The target is a type II toxin-antitoxin system mRNA interferase toxin of the RelE/StbE family, from Ignavibacteria.

Target sequence: MNKLVLSPHFKKAYKKIVRKIPLLQEQIDSSIKLLEKDIYDVKLKTHKLSGELLGCYACSCGYDCRIIFTIEEEDNVQIILLITIGTHDEIY

Starting nanobody binder, numbered sequentially along the chain: EVQLQASGGGLVQAGGSLRLSCAASRSILDYLSTGWYRQAPGKQRELVASILSLGTKNYPDSVKGRFAISRDNAENTVYLQMNSLKPEDTAVYYCNTRDFGLRGFWGQGTQVTVSS

Here is the predicted structure of the unmutated complex.
């Protein structure tokens, strides 16, 4: 079972992108539900990041929208920590 | 603002070992990750080890099995154990922390030289 944890930074970024692009909210919420259920669902396009962000993952949450997260394990529970969300330009 | 001090570099023969230390001025548990990077002359800086907040460790293939990252949370210190060193490992080694907004904070480098 996956345990989804939203960082304070992620919560702020979520509010910002939903305010800026309200039409993305349904897709973002759907991606978050999929992350909790199956991080490798084909719709998410989950991939490892490289270079300075090695150890982090990214997935799609709509057009030009990405969620950055980590995957760790504690007491045989997979912990998915959502770090940030935004458009390509906002993240990179 | 975290300050990082790396130490433990030096000259070592191929096949030898070194242990690098990175002392942090604040608790490393307040950060997403702590890690070690290296940069050889004329090359881009590359990650060689990282440890995430819950202890997950990451290594690129070039050092996997030879390098081991560890931490001492009480001492706010992260270590890099480097074994089976090769001349290709010669570089300046830097420690770094990354906060939960993915911003990086860097220490000064320590030179590692591996002779053939």
């Amino acid at each position: 079972m996956n345990k989804l944890v939203l960082s304070p930074h992620f919560k702020k970024a979520y509010k910002k992108i939903v305010r800026k692009i309200p039409l993305l909210q349904e897709q973002i919420d759907s991606s978050i539900k999929l992350l909790e259920k199956d991080i490798y669902d084909v719709k998410l396009k989950t991939h490892k990041l490289s270079g300075e962000l090695l150890g982090c993952y990214a997935c799609s949450c709509g057009y030009d929208c990405r969620i950055i997260f980590t995957i760790e394990e504690e007491d045989n529970v997979q912990i998915i920590l959502l770090i940030t969300i935004g458009t390509h330009d906002e993240i990179y | 603002e975290v300050q990082l001090q790396a130490s433990g570099g030096g000259l070592v023969q191929a096949g030898g070992s070194l242990r690098l230390s990175c002392a942090a001025s604040r608790s490393i548990l307040d950060y997403l990750s702590t890690g070690w990077y290296r940069q050889a002359p004329g090359k881009q800086r590359e990650l060689v080890a990282s440890i995430l907040s819950l202890g997950t460790k990451n290594y690129p293939d070039s050092v996997k099995g030879r390098f081991a990252i560890s931490r001492d949370n009480a001492e706010n210190t992260v270590y890099l154990q480097m074994n089976s060193l090769k001349p290709e490992d010669t570089a300046v080694y830097y420690c770094n922390t990354r906060d939960f907004g993915l911003r990086g904070f860097w220490g000064q480098g320590t030179q590692v030289t591996v002779s053939s």

Every structure and binding effect described here is predicted by computation rather than measured.

The binder's L52, in CDR2, rests against the target's T70 and E72. What does L52Y do to binding?

Result: Predicted binding is essentially unchanged, so the starting design stays. The tyrosine hydrogen-bonds to the backbone of target L54 and touches G55, C56 and T70, but leaves E72. Binder R98 also loses a hydrogen bond to target E52. The gains and losses may cancel.

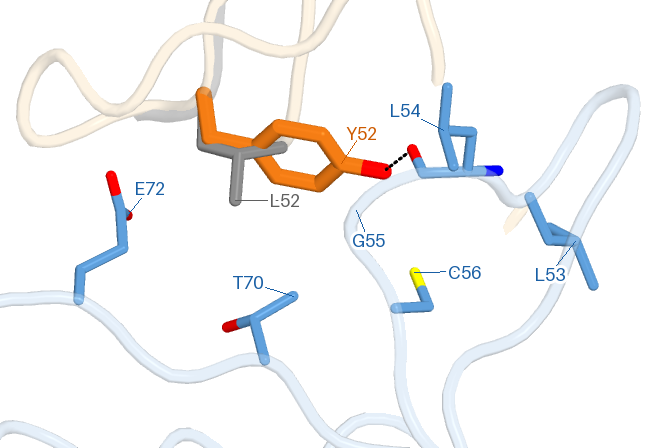
Binder replacement L52Y near target L54, G55, C56, T70 and E72, with the old side chain gray, the new one orange and target residues blue. Dashes in these pictures mark polar contacts in a single prediction; the text goes by what most predictions agree on, which may be fewer bonds.

In CDR3, binder F100 lies against target L81. Is the F100N mutant better, worse or tied?

Result: A predicted tie, and phenylalanine is kept. The asparagine touches target H9 and I83 instead, while binder L102 shifts from I83 to T84. The loop seems able to accommodate a smaller, polar residue by finding other partners.

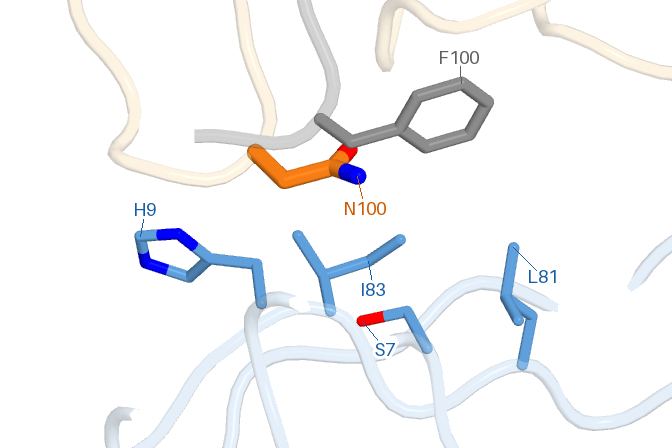
F100N near target S7, H9, L81 and I83.

Binder I28 and L32 are in CDR1, where I28 has no lasting target contact and L32 touches target I83. In CDR3, R98 forms a salt bridge with target E52, hydrogen-bonds to its backbone and touches L53. True or false: together, I28L, L32F and R98H change binding very little?

Result: False; predicted binding improves, and this becomes the best design so far. L28 still makes no steady contact, F32 reaches target C56 and T70 as well as I83, and H98 hydrogen-bonds to and packs against E52. Binder F100 also gains target S7 and H9. The broader aromatic surface at 32 may help, but this mutant cannot apportion credit among the replacements.

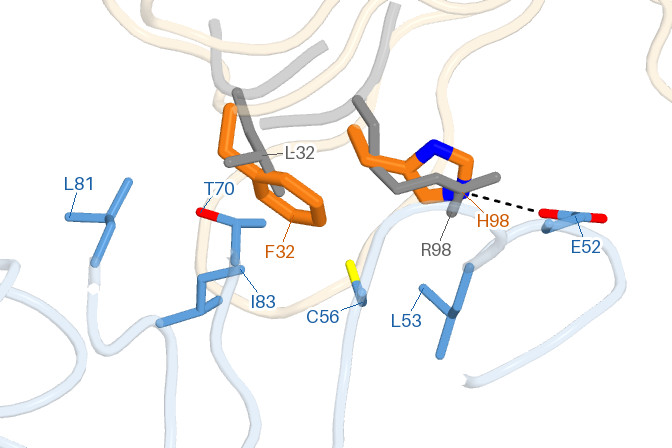
L32F and R98H near target E52, L53, C56, T70, L81 and I83.

Binder S50, in CDR2, has no regular partner. F100 now touches target S7, H9, L81 and I83, with a backbone hydrogen bond to H9, and L102 in CDR3 meets target L53, I68 and T84. What is the likely effect of combining S50M, F100E and L102E?

Result: A large predicted loss in binding, so all are discarded. M50 only grazes target E52 and L54, E100 retains just H9, and E102 makes no lasting contact. Binder H98 also lets go of E52. Placing negative charges against a mostly nonpolar surface is a plausible cause, though no single replacement can be blamed.

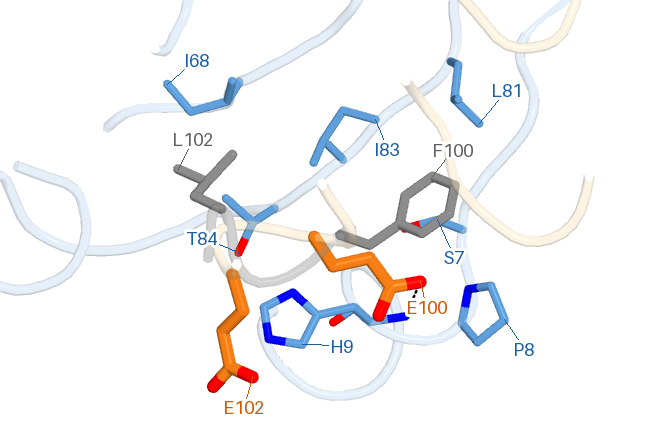
F100E and L102E near target S7, H9, I68, L81, I83 and T84.

With binder F100 still against target S7, H9, L81 and I83, what consequence does F100Y have?

Result: Little or none is predicted, and F100 stays. Tyrosine keeps the same contacts, including the backbone hydrogen bond to H9. Its ring apparently does the same job, and its hydroxyl gains no partner.

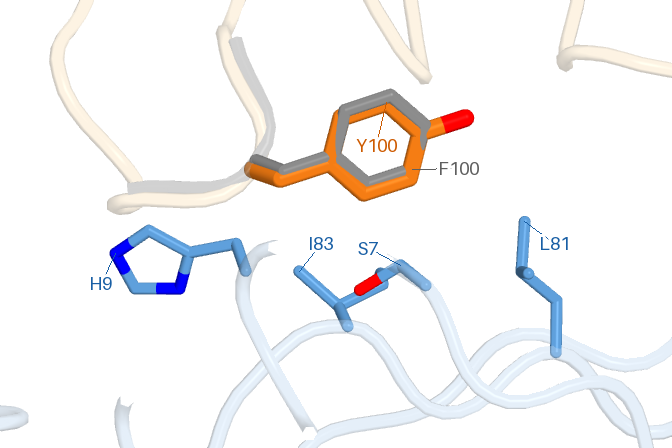
F100Y near target S7, H9, L81 and I83.

Binder L54, in CDR2, touches target E72 and I79 and hydrogen-bonds to E72 through its backbone. Binder L52 lies on target T70 and E72, and F100 on the patch around H9 and I83. How would you tag a mutant with L52Y, L54G and F100M: better, worse or tie?

Result: Far worse in the prediction, and it is dropped. No reliable binding pose emerges, so there are no new contacts to interpret. L52Y alone was tolerated in the starting design, which casts suspicion on the others. Glycine removes a packing side chain and may loosen CDR2, but its effect is not isolated.

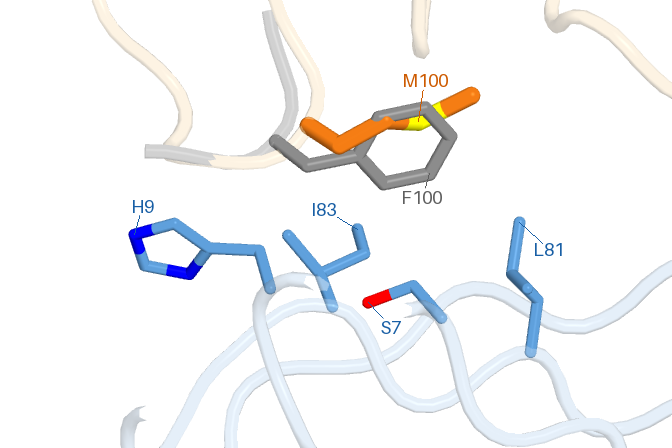
F100M, overlaid on the earlier design's pose, near target S7, H9, L81 and I83.

Binder H98 hydrogen-bonds to target E52 and rests against it. True or false: H98R, which restores the starting residue, makes little difference?

Result: False; predicted binding deteriorates, and histidine stays. Arginine regains its salt bridge and its hydrogen bond to the backbone of E52, but the binder's framework residue W106 loses contact with that glutamate. The compact histidine may leave more room for its neighbors. This reversal also suggests that R98H contributed to the earlier gain.

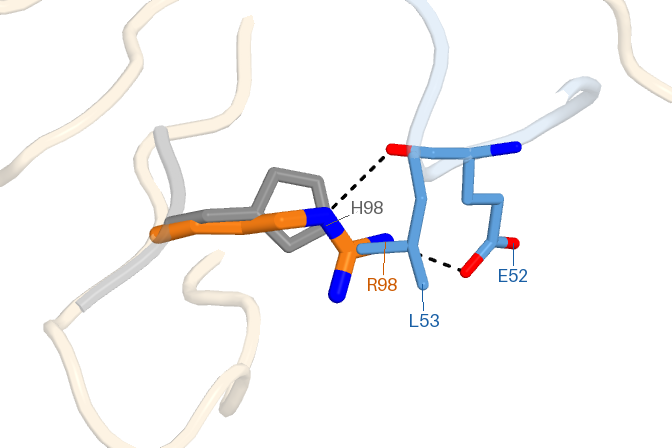
H98R near target E52 and L53.

Binder L54 packs against target E72 and I79, with its backbone hydrogen-bonded to E72. What should we expect from L54F?

Result: A predicted gain in binding, making this the best design so far. Phenylalanine preserves those interactions and adds target V5 and L81. The larger ring probably covers more of the hydrophobic patch that these strand residues form with I79.

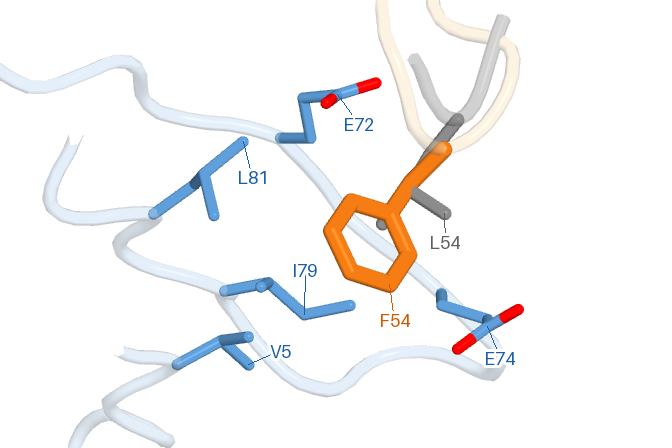
L54F near target V5, E72, E74, I79 and L81.

Binder G104, in CDR3, only brushes target E52. How does G104K affect binding?

Result: Predicted binding becomes weaker, so glycine remains. The lysine packs against E52 and forms a salt bridge, but binder H98 loses its hydrogen bond to E52 and W106 loses its contact. As with arginine at 98, the new charge pair seems to displace interactions that are worth more.

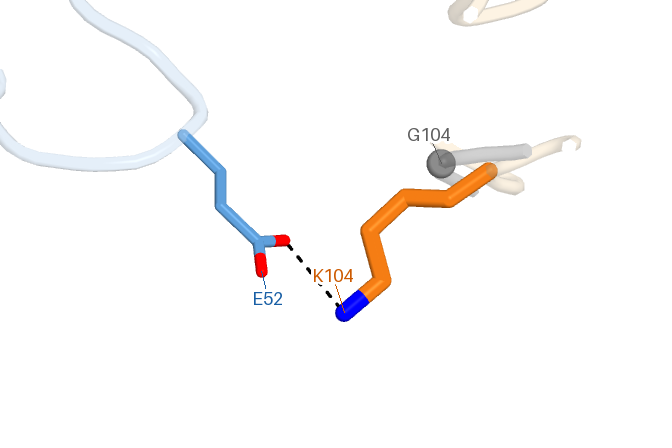
G104K near target E52.

Binder L102 sits against target L53, I68 and T84. Does L102W come out better, worse or level?

Result: Much worse, by prediction, and leucine is retained. Tryptophan keeps those partners and adds target I83. However, binder F100 loses both its packing and its hydrogen bond with target H9, and F54 loses L81. The bulky ring probably pushes CDR3 out of position, at a cost to the wider interface.

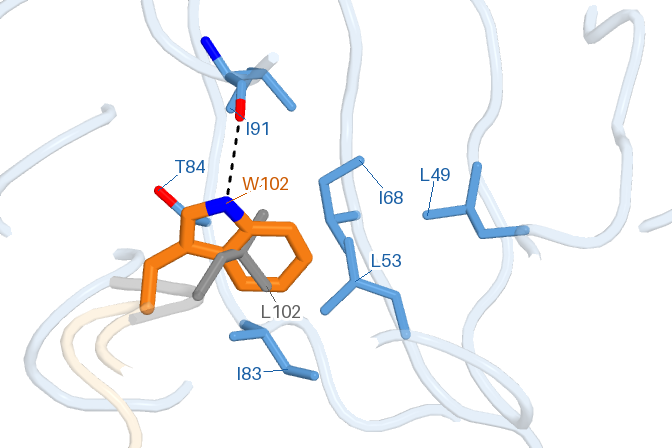
L102W near target L53, I68, I83, T84 and I91.

Binder H98 still packs against target E52 and hydrogen-bonds to it. True or false: H98Y leaves binding about where it is?

Result: False; binding is predicted to weaken, and H98 is kept. Tyrosine also hydrogen-bonds to E52 and adds target L53, while the binder's framework Y37 gains contacts with E52. These contacts do not explain the loss, though both residues tried here that are larger than histidine fare worse.

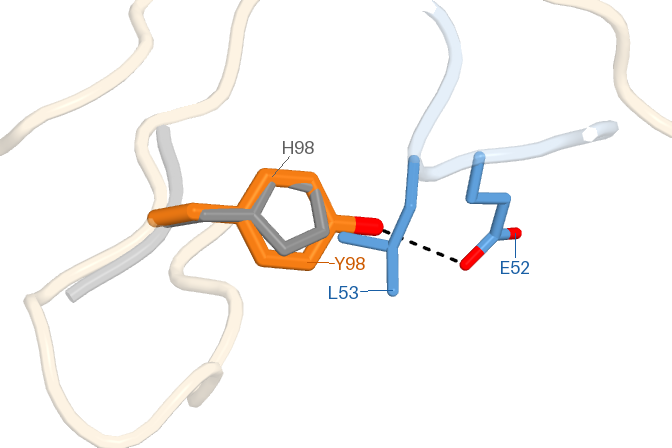
H98Y near target E52 and L53.

Binder F54 covers target V5, I79 and L81, and meets E72 through packing and a backbone hydrogen bond. What is the likely effect of F54D?

Result: A severe predicted loss, with no dependable pose for the complex, so F54 stays. Aspartate gives up the hydrophobic ring and would put a negative charge near target E72 and E74. Lost packing and charge repulsion could both contribute.

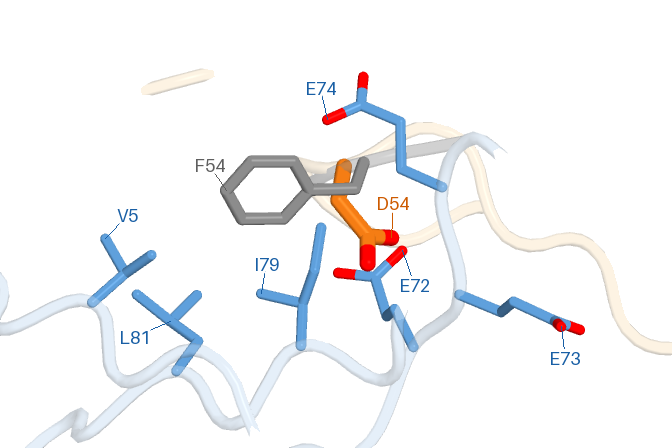
F54D, overlaid on the earlier design's pose, near target V5, E72, E74, I79 and L81.

Binder S33, in CDR1, makes no consistent contact with the target. What consequence does S33L have?

Result: Predicted binding becomes stronger, and this is now the best design so far. Leucine reaches target L53, which binder H98 now touches too, although F100 loses target L81. A medium-sized hydrophobic side chain probably fills space that serine left empty beside this target loop.

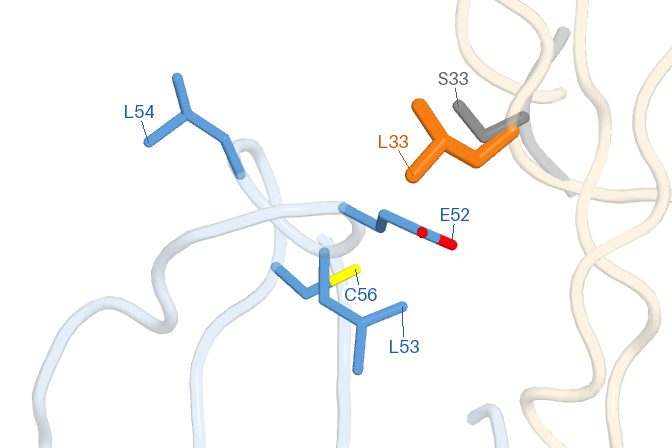
S33L near target E52, L53, L54 and C56.

Binder F100 now contacts target S7, H9 and I83 and keeps its backbone hydrogen bond to H9. Which tag suits F100I: better, worse or tie?

Result: Worse, by a wide predicted margin, so it is set aside. Isoleucine touches S7 and I83 but loses H9 entirely, and binder L102 slips off target L53 and I68. Asparagine and tyrosine, each tolerated in an earlier design, both touched H9. The trouble may therefore be isoleucine's shape, which branches next to the backbone and could distort the loop.

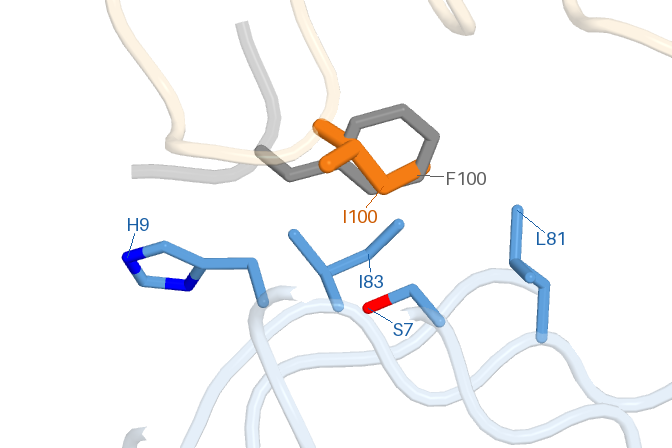
F100I near target S7, H9, L81 and I83.

Binder L33 leans on target L53. True or false: L33W hardly alters binding?

Result: False; predicted binding falls sharply, and leucine stays. Tryptophan still touches L53 and adds a hydrogen bond to the backbone of target L54. Yet binder H98 loses its hold on target E52, and L102 loses L53. The space that suits leucine seems too small for tryptophan without dislodging CDR3.

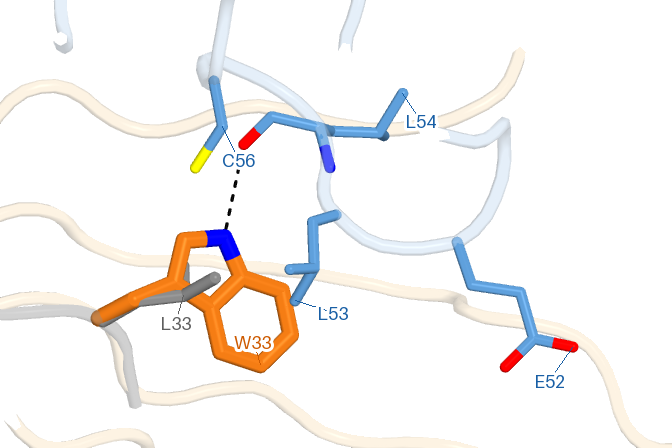
L33W near target E52, L53, L54 and C56.

Binder G101, in CDR3, lies at the fringe of target H9. What is G101S likely to do?

Result: No real change is predicted, and glycine is kept. Serine hydrogen-bonds to H9 and binder F54 picks up contact with target V5, but L33 loses target L53. These small shifts may offset one another.

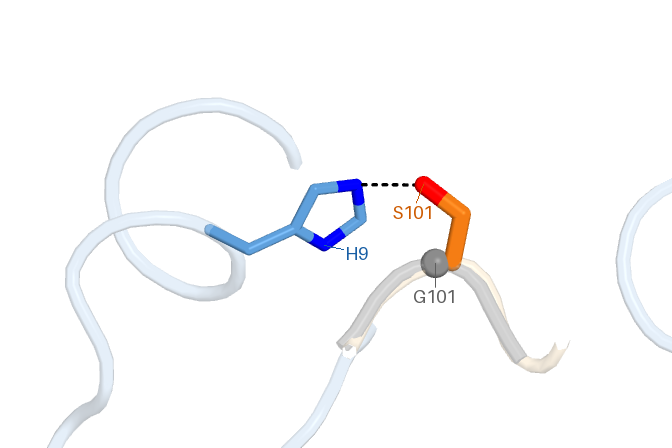
G101S near target H9.

The best design overall carries I28L, L32F, S33L, L54F and R98H. It has a confidently modelled interface and is predicted to bind far better than the starting nanobody.

Final sequence: EVQLQASGGGLVQAGGSLRLSCAASRSLLDYFLTGWYRQAPGKQRELVASILSFGTKNYPDSVKGRFAISRDNAENTVYLQMNSLKPEDTAVYYCNTHDFGLRGFWGQGTQVTVSS

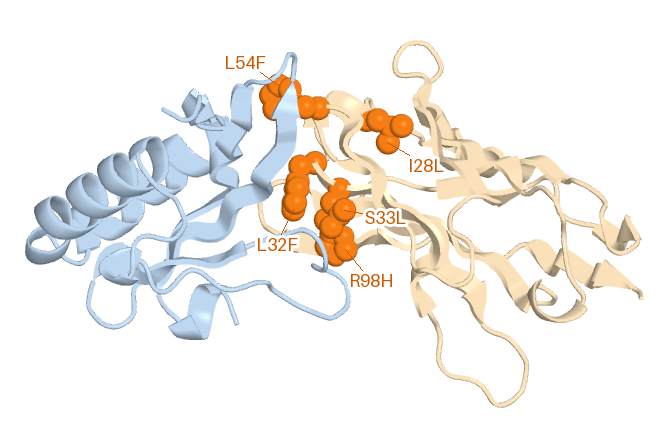
The whole final complex, with the target pale blue, the binder pale orange and the side chains that differ from the start as orange spheres.

What does this target want from a binder? The predictions favor hydrophobic side chains sized to their sites. Position 54 does best with phenylalanine against target I79 and L81, while the backbone of binder residues 53 to 56 and the side chain of T56 hydrogen-bond to target E72. Leucine suits position 33, against target L53, and position 102, against L53, I68, T84 and I91. Binder F32 covers target C56, T70 and I83, though its own contribution is untested.

At target E52, the predictions favor histidine at binder position 98, with W106 alongside and glycine rather than lysine at 104. Position 100 appears to need a residue that keeps contact with target H9, and phenylalanine and tyrosine serve about equally well.

The predictions argue against aspartate at 54, tryptophan at 33 or 102, isoleucine at 100, and arginine or tyrosine at 98. The glutamates at 100 and 102 and the glycine at 54 are suspect, but appear only alongside other replacements. On this surface, an added salt bridge or hydrogen bond brings no predicted benefit when it comes at the expense of neighboring contacts.